Biochemist: The target is the RNA-binding protein EIZ39_09855 from Bacillota.

Target sequence: MSYEKVKQATQLTIGMKQTLKAVEQGMVKEVFVAKDADPKVTGKIALLCKEKNIPVEIVDSMKQLGKACGIEVGAATAAILIHE

Starting nanobody sequence: DVQLVESGGGLVQAGGSLRLSCAASGFTFSSYSIYWGRQAPGKGREWVSGISSSGSFIAYASSVKGRFTISRDNAKNTLYLQMNNLKPEDTALYYCVKAKRNIIPNEGYLSPNWYWGQGTQVTVSS

The two are predicted to dock like this:
């Protein structure tokens, strides 16, 4: 479902710091936020995406999002980038 | 098959400089972020630096920031690491690393299950 978009993406950011940087630079197509992530951590990204009209999708868990990104740790956020 | 071949290591005195190279083949080099990792004797593998496909995102470990410079030449399928002001604690086997996905450099994470070269030895004497 939503994880398939992440699995098929050609270029990603993972984690809050790099995702915020990419959103601010206008390089993001879509952001994914894990349901079980701390809202204090993820709320800043969600707000910025709303201001910039970037789609945000809520996904089941940090564990599943990390797996979809191809890493062995959980991810609170990830973003699919517009082409470099 | 993905191949990553590091070169440029050697023995150097503290304060000296070395430039490492990594020749890449078996994938579209210009489409991927690439990383440098290292492993000191008796220690785990450590993330050193990473560079995005176009070079627009670059990250460094705090221990090397200001001393090391990562770069790439996509026309030559080559990754570089310029190492200046070398310290004995920089002594390690240095690896070129490619993730299975194209991930913008994310400080501190390298998977042992990604693609790693054979490494090039850097030894910094006191």

Structural biologist: Every structure and outcome here is a computed prediction, with no experimental confirmation.

Biochemist: Give me a call on the binder change R101W: keep, cut, or indifferent?

Structural biologist: Cut; predicted binding worsens. Neither the starting design nor this CDR3 mutant is placed reliably on the target, so contacts can't explain why.

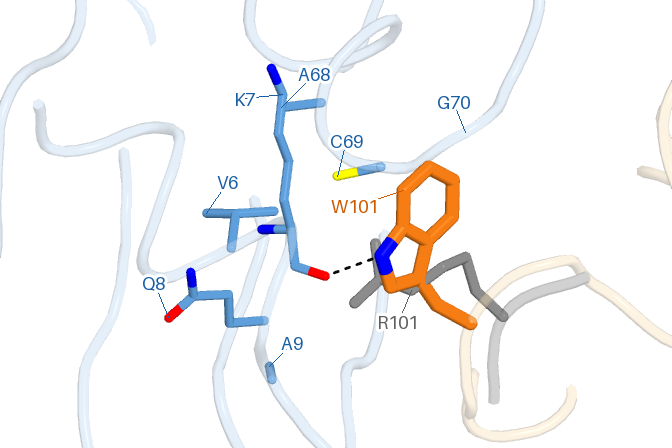
R101W, with the old side chain gray, the new one orange, and target residues including K7, A68 and C69 blue. These views use one predicted model apiece and draw its polar contacts as dashes; the text counts only contacts that most of the models share.

Biochemist: Does N106F confer improved recognition of the target?

Structural biologist: Yes, predicted recognition improves. The binder now takes a defined position, with F106 in CDR3 against target I14. An aromatic ring plausibly suits that hydrophobic side chain better than a polar amide does. This mutant becomes the reference for further changes.

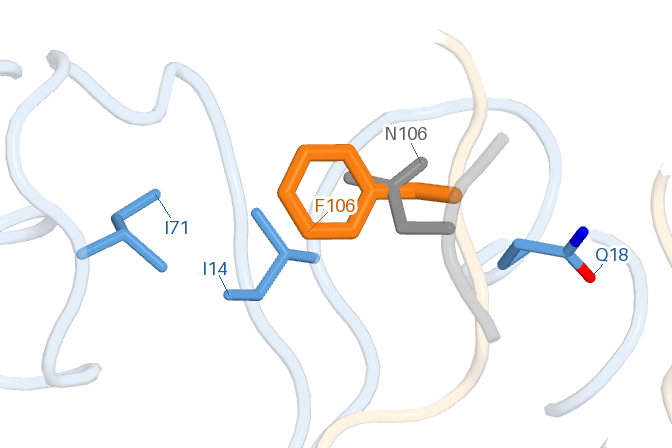
N106F beside target I14, Q18 and I71.

Biochemist: Does S111R favour binding or disfavour it?

Structural biologist: Disfavours it, in the model. S111 in CDR3 hydrogen-bonds to target E72, whereas the mutant has no dependable placement. Arginine could complement that acid's charge, but may be too bulky here.

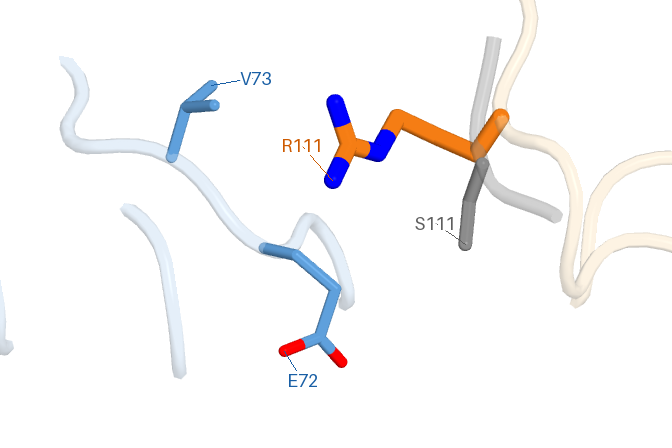
S111R with target E72 and V73.

Biochemist: Keep or cut N102R together with S111L?

Structural biologist: Cut; predicted binding is far worse. In CDR3, N102 rests against target Q11 and pairs backbones with L12, while binder S111 bonds to target E72. With both replaced, the complex becomes uncertain, and I can't apportion the blame.

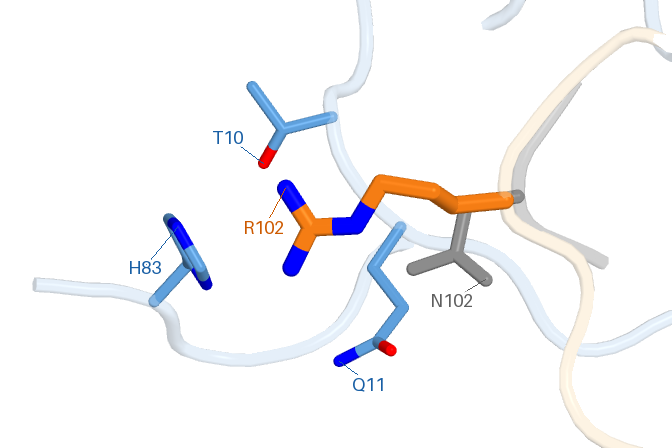
N102R from the double mutant, near target T10, Q11 and H83.

Biochemist: Do S53Y and F57E together improve recognition?

Structural biologist: No, modelled recognition worsens. In CDR2, S53 only grazes target Q11, but F57 lies against K21, A22 and M27. The mutant has no clear docking. Trading that ring for a charge may sacrifice nonpolar packing, though the tyrosine could also be responsible.

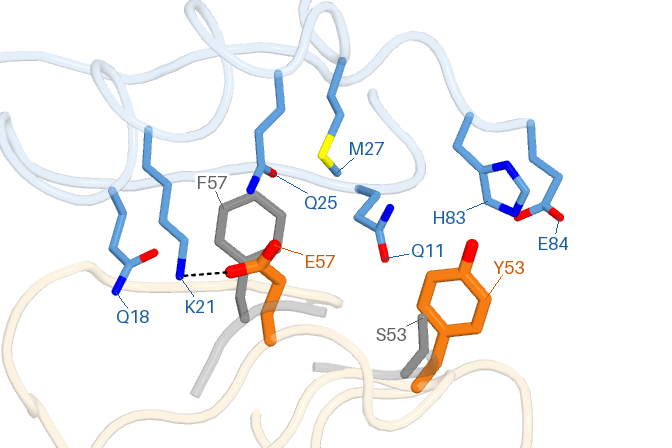
S53Y and F57E among target residues including Q11, K21 and M27.

Biochemist: Does S56Y favour binding or disfavour it?

Structural biologist: Favours it strongly, by prediction. S56 in CDR2 just brushes target K21. Tyrosine reaches across K21, Q25 and M27 and hydrogen-bonds to Q25, while binder F57 gains contact with target E84. The ring seems to cover surface that serine leaves unused. This is the new reference.

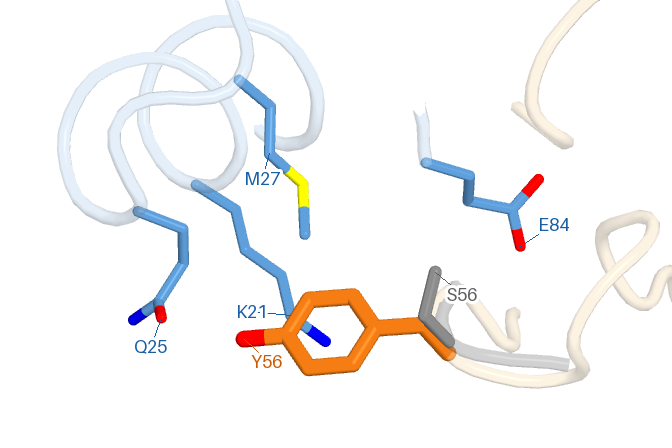
S56Y with target K21, Q25, M27 and E84.

Biochemist: What's your call on the reversion F106N?

Structural biologist: Cut; computed binding worsens. Asparagine replaces the packing against target I14 with a hydrogen bond to its backbone and contact with Q18. Binder E107 gains a salt bridge to target K17, while binder F57 loses target E84. The polar gains apparently don't repay the lost packing.

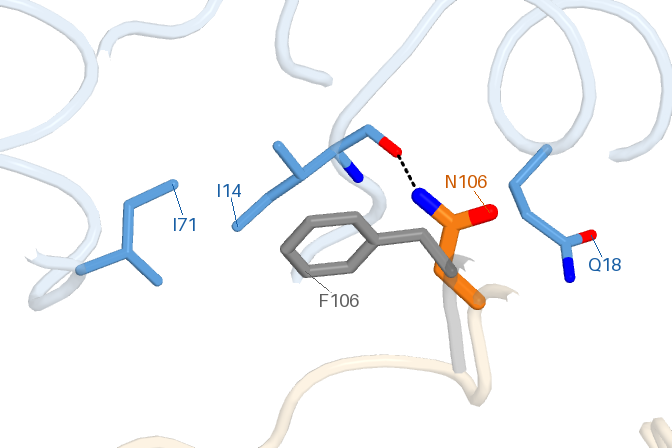
F106N beside target I14, Q18 and I71.

Biochemist: Does S54N improve recognition?

Structural biologist: No, predicted recognition worsens. S54 in CDR2 holds target E84 through backbone and side-chain hydrogen bonds. Asparagine makes no consistent contact, and binder S52 and S53 also lose their bonds to E84. The larger side chain probably disturbs the turn cradling that residue.

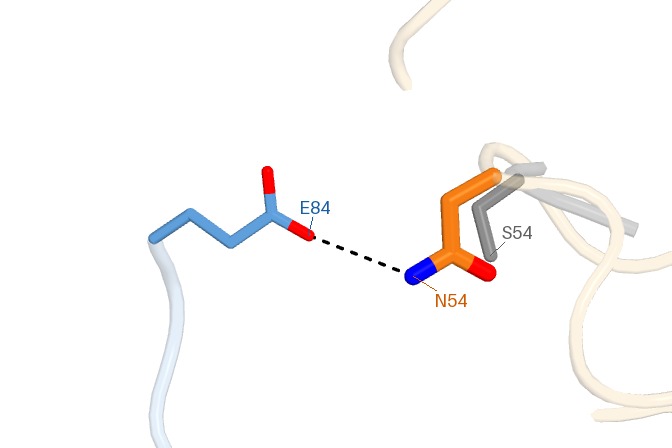
S54N next to target E84.

Biochemist: Is S111V favourable or unfavourable?

Structural biologist: Very unfavourable for modelled binding. Valine touches target E72 but lacks the hydroxyl to bond with it. Binder Y109 also loses a hydrogen bond to E72, and binder F57 loses contact with target E84. Serine seems to support a wider polar network.

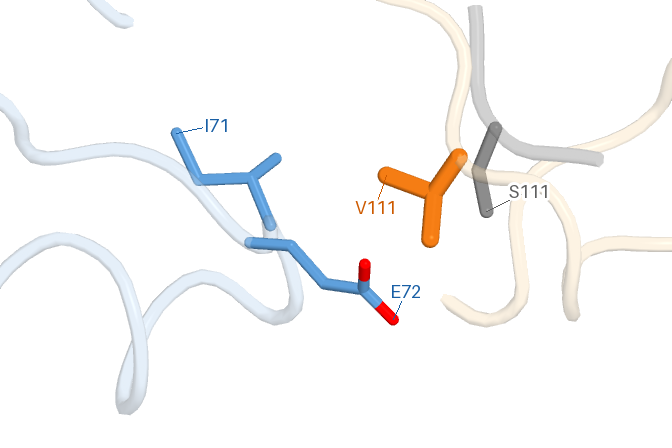
S111V with target I71 and E72.

Biochemist: And F57Y: keep, cut, or indifferent?

Structural biologist: Cut; predicted binding falls sharply. Tyrosine retains target M27 and adds a hydrogen bond to Q25, but gives up K21, A22 and E84. Binder S52, S53 and S54 each lose a bond to E84. Accommodating one extra hydroxyl may displace the ring and its loop.

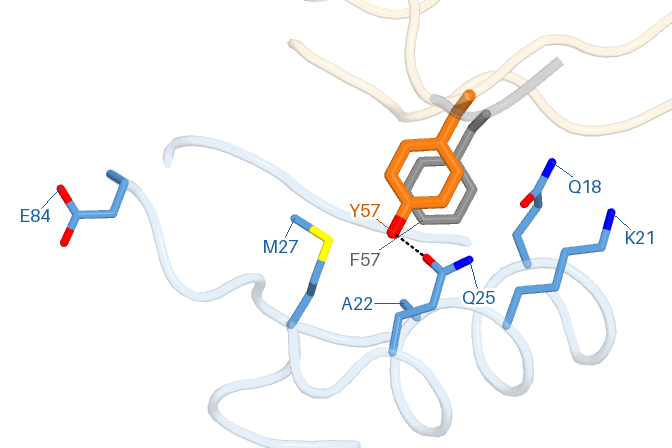
F57Y amid target residues including K21, A22, Q25, M27 and E84.

Biochemist: Does S111M give better recognition?

Structural biologist: No, computed recognition is much worse. Methionine leans on target E72 without serine's hydrogen bond, and binder Y109 again loses a bond there. A flexible hydrophobic side chain appears no more able to replace the hydroxyl than a branched one.

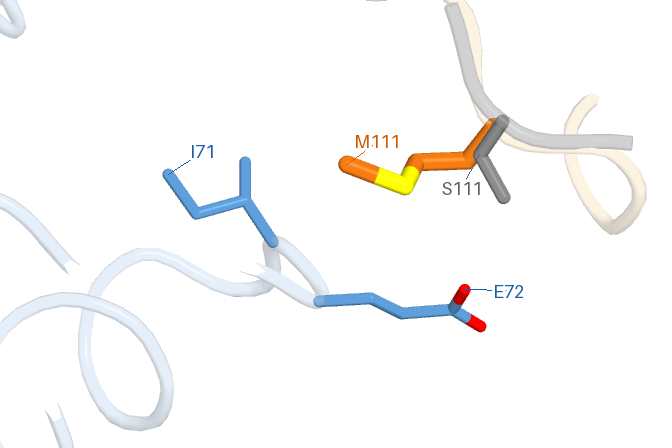
S111M with target I71 and E72.

Biochemist: Does R101Q combined with P105F favour binding or disfavour it?

Structural biologist: Favours it greatly, in the prediction. In CDR3, R101 contacts target K7 and hydrogen-bonds to the backbone of V6, K7, A9, A68 and C69. Glutamine instead bonds to the backbone of A68 and G70 and rests on C69. Binder P105 offers a backbone bond to target Q18, whereas phenylalanine nestles against I14, I71 and V73.

Elsewhere, binder S53 gains a bond to target Q11, and binder G55 and Y56 gain backbone bonds to target E84. Binder I104 loses packing with target L12 and L81, as does binder F106 with target I14. Covering the hydrophobic patch may drive the gain, but neither change is tested alone. Both enter the reference.

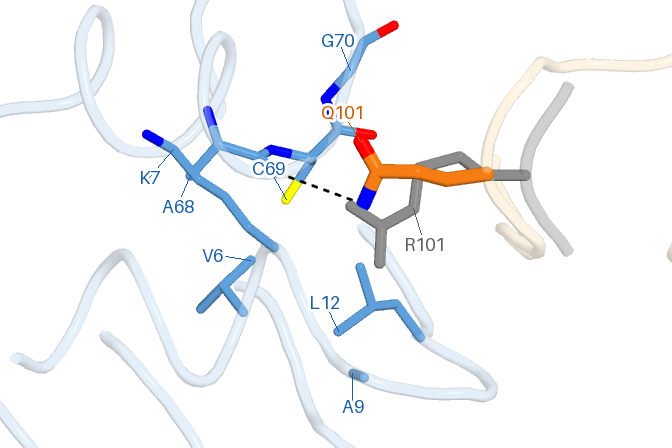
R101Q from the double mutant, with target residues including K7, A68, C69 and G70.

Biochemist: Keep or cut N102D?

Structural biologist: Cut; expected binding is far weaker. Binder N102 bonds to the backbone of target T10, alongside its contacts with Q11 and L12. The mutant can't be positioned with confidence. Aspartate lacks the amide's hydrogen-bond donor and probably puts a negative charge beside a backbone carbonyl.

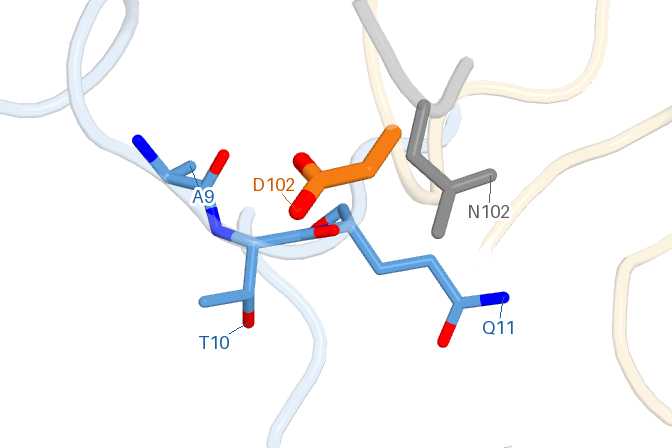
N102D laid onto the reference's pose, near target A9, T10 and Q11.

Biochemist: Does S52G improve recognition?

Structural biologist: No, predicted recognition drops steeply. S52 in CDR2 hydrogen-bonds to target E84, and with glycine no reliable arrangement emerges. Losing the hydroxyl, loosening the loop, or both could explain it.

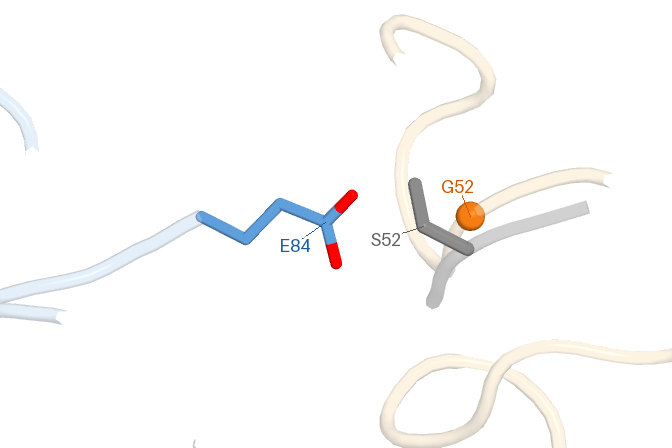
S52G next to target E84.

Biochemist: Does S54A favour binding or disfavour it?

Structural biologist: Neither, it seems; predicted binding is about level. Alanine loses the side-chain bond to target E84 but preserves the backbone bond and packing, and binder F57 picks up target T13. Given the asparagine result, smallness seems to matter more than the hydroxyl. The reference keeps serine.

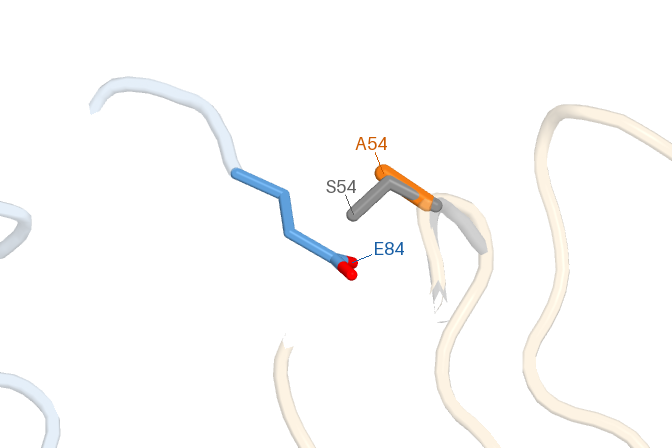
S54A next to target E84.

Biochemist: Your call on I104Y?

Structural biologist: Cut; modelled binding is far worse. I104 in CDR3 pairs its backbone with target L12 and I14 and fits against T13 and Q18. Tyrosine leaves the docking unresolved, perhaps because its bulk keeps the backbones apart.

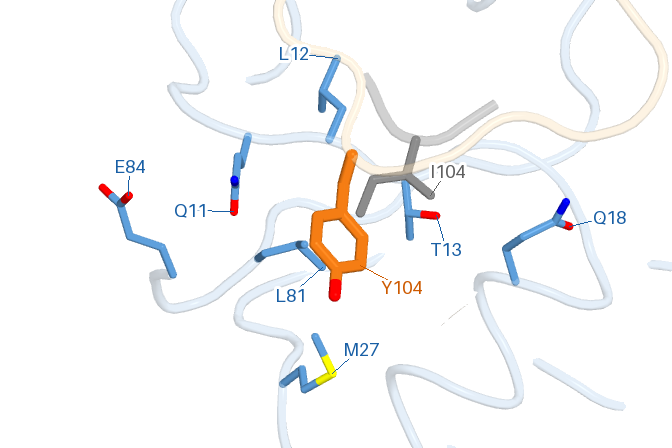
I104Y among target residues including L12, T13 and Q18.

Biochemist: Does Y109A confer improved recognition?

Structural biologist: No, predicted recognition suffers badly. Y109 in CDR3 covers target I71, E72 and V73 and bonds to E72's backbone and side chain. Alanine scarcely reaches V73. Binder S53 also loses its bond to target Q11, and binder G55 and Y56 theirs to target E84, suggesting that the tyrosine helps seat the whole nanobody.

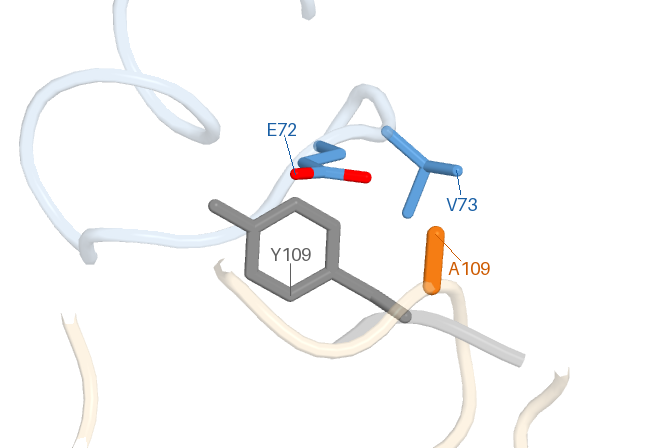
Y109A with target E72 and V73, the old binder laid onto the new pose.

Biochemist: Which design comes out best overall?

Structural biologist: The one carrying S56Y, R101Q, P105F and N106F. It has a confidently modelled interface and is predicted to bind far better than the start.

Its sequence: DVQLVESGGGLVQAGGSLRLSCAASGFTFSSYSIYWGRQAPGKGREWVSGISSSGYFIAYASSVKGRFTISRDNAKNTLYLQMNNLKPEDTALYYCVKAKQNIIFFEGYLSPNWYWGQGTQVTVSS

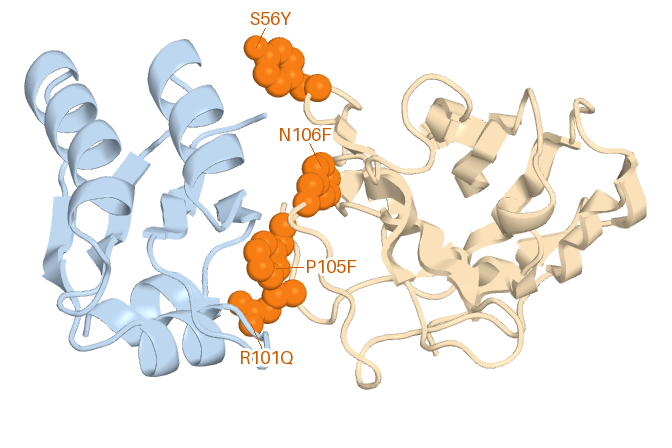
The whole final complex, target pale blue and binder pale orange, with side chains that differ from the start as orange spheres.

Biochemist: So what does this target want from a binder?

Structural biologist: The predictions favour a CDR3 that pairs backbones with the target strand from L12 to I14, using a neutral amide at binder 102 and isoleucine at 104. They favour aromatic cover nearby: in the final design, binder F105 lies on target I14, I71 and V73, and binder F106 on target Q18. The support for F105 is shared with Q101, which bonds to the target backbone. Around target E72, they prefer tyrosine at binder 109 and serine's small hydroxyl at 111.

In CDR2, they favour tyrosine at 56 and phenylalanine at 57 against the target surface around K21 and M27, plus a compact turn holding target E84, with serine at binder 52 and serine or alanine at 54.

They disfavour hydrophobic or long side chains at binder 111, aspartate at 102, tyrosine at 57 or 104, asparagine at 54 or 106, and stripping back the side chains at 52 or 109.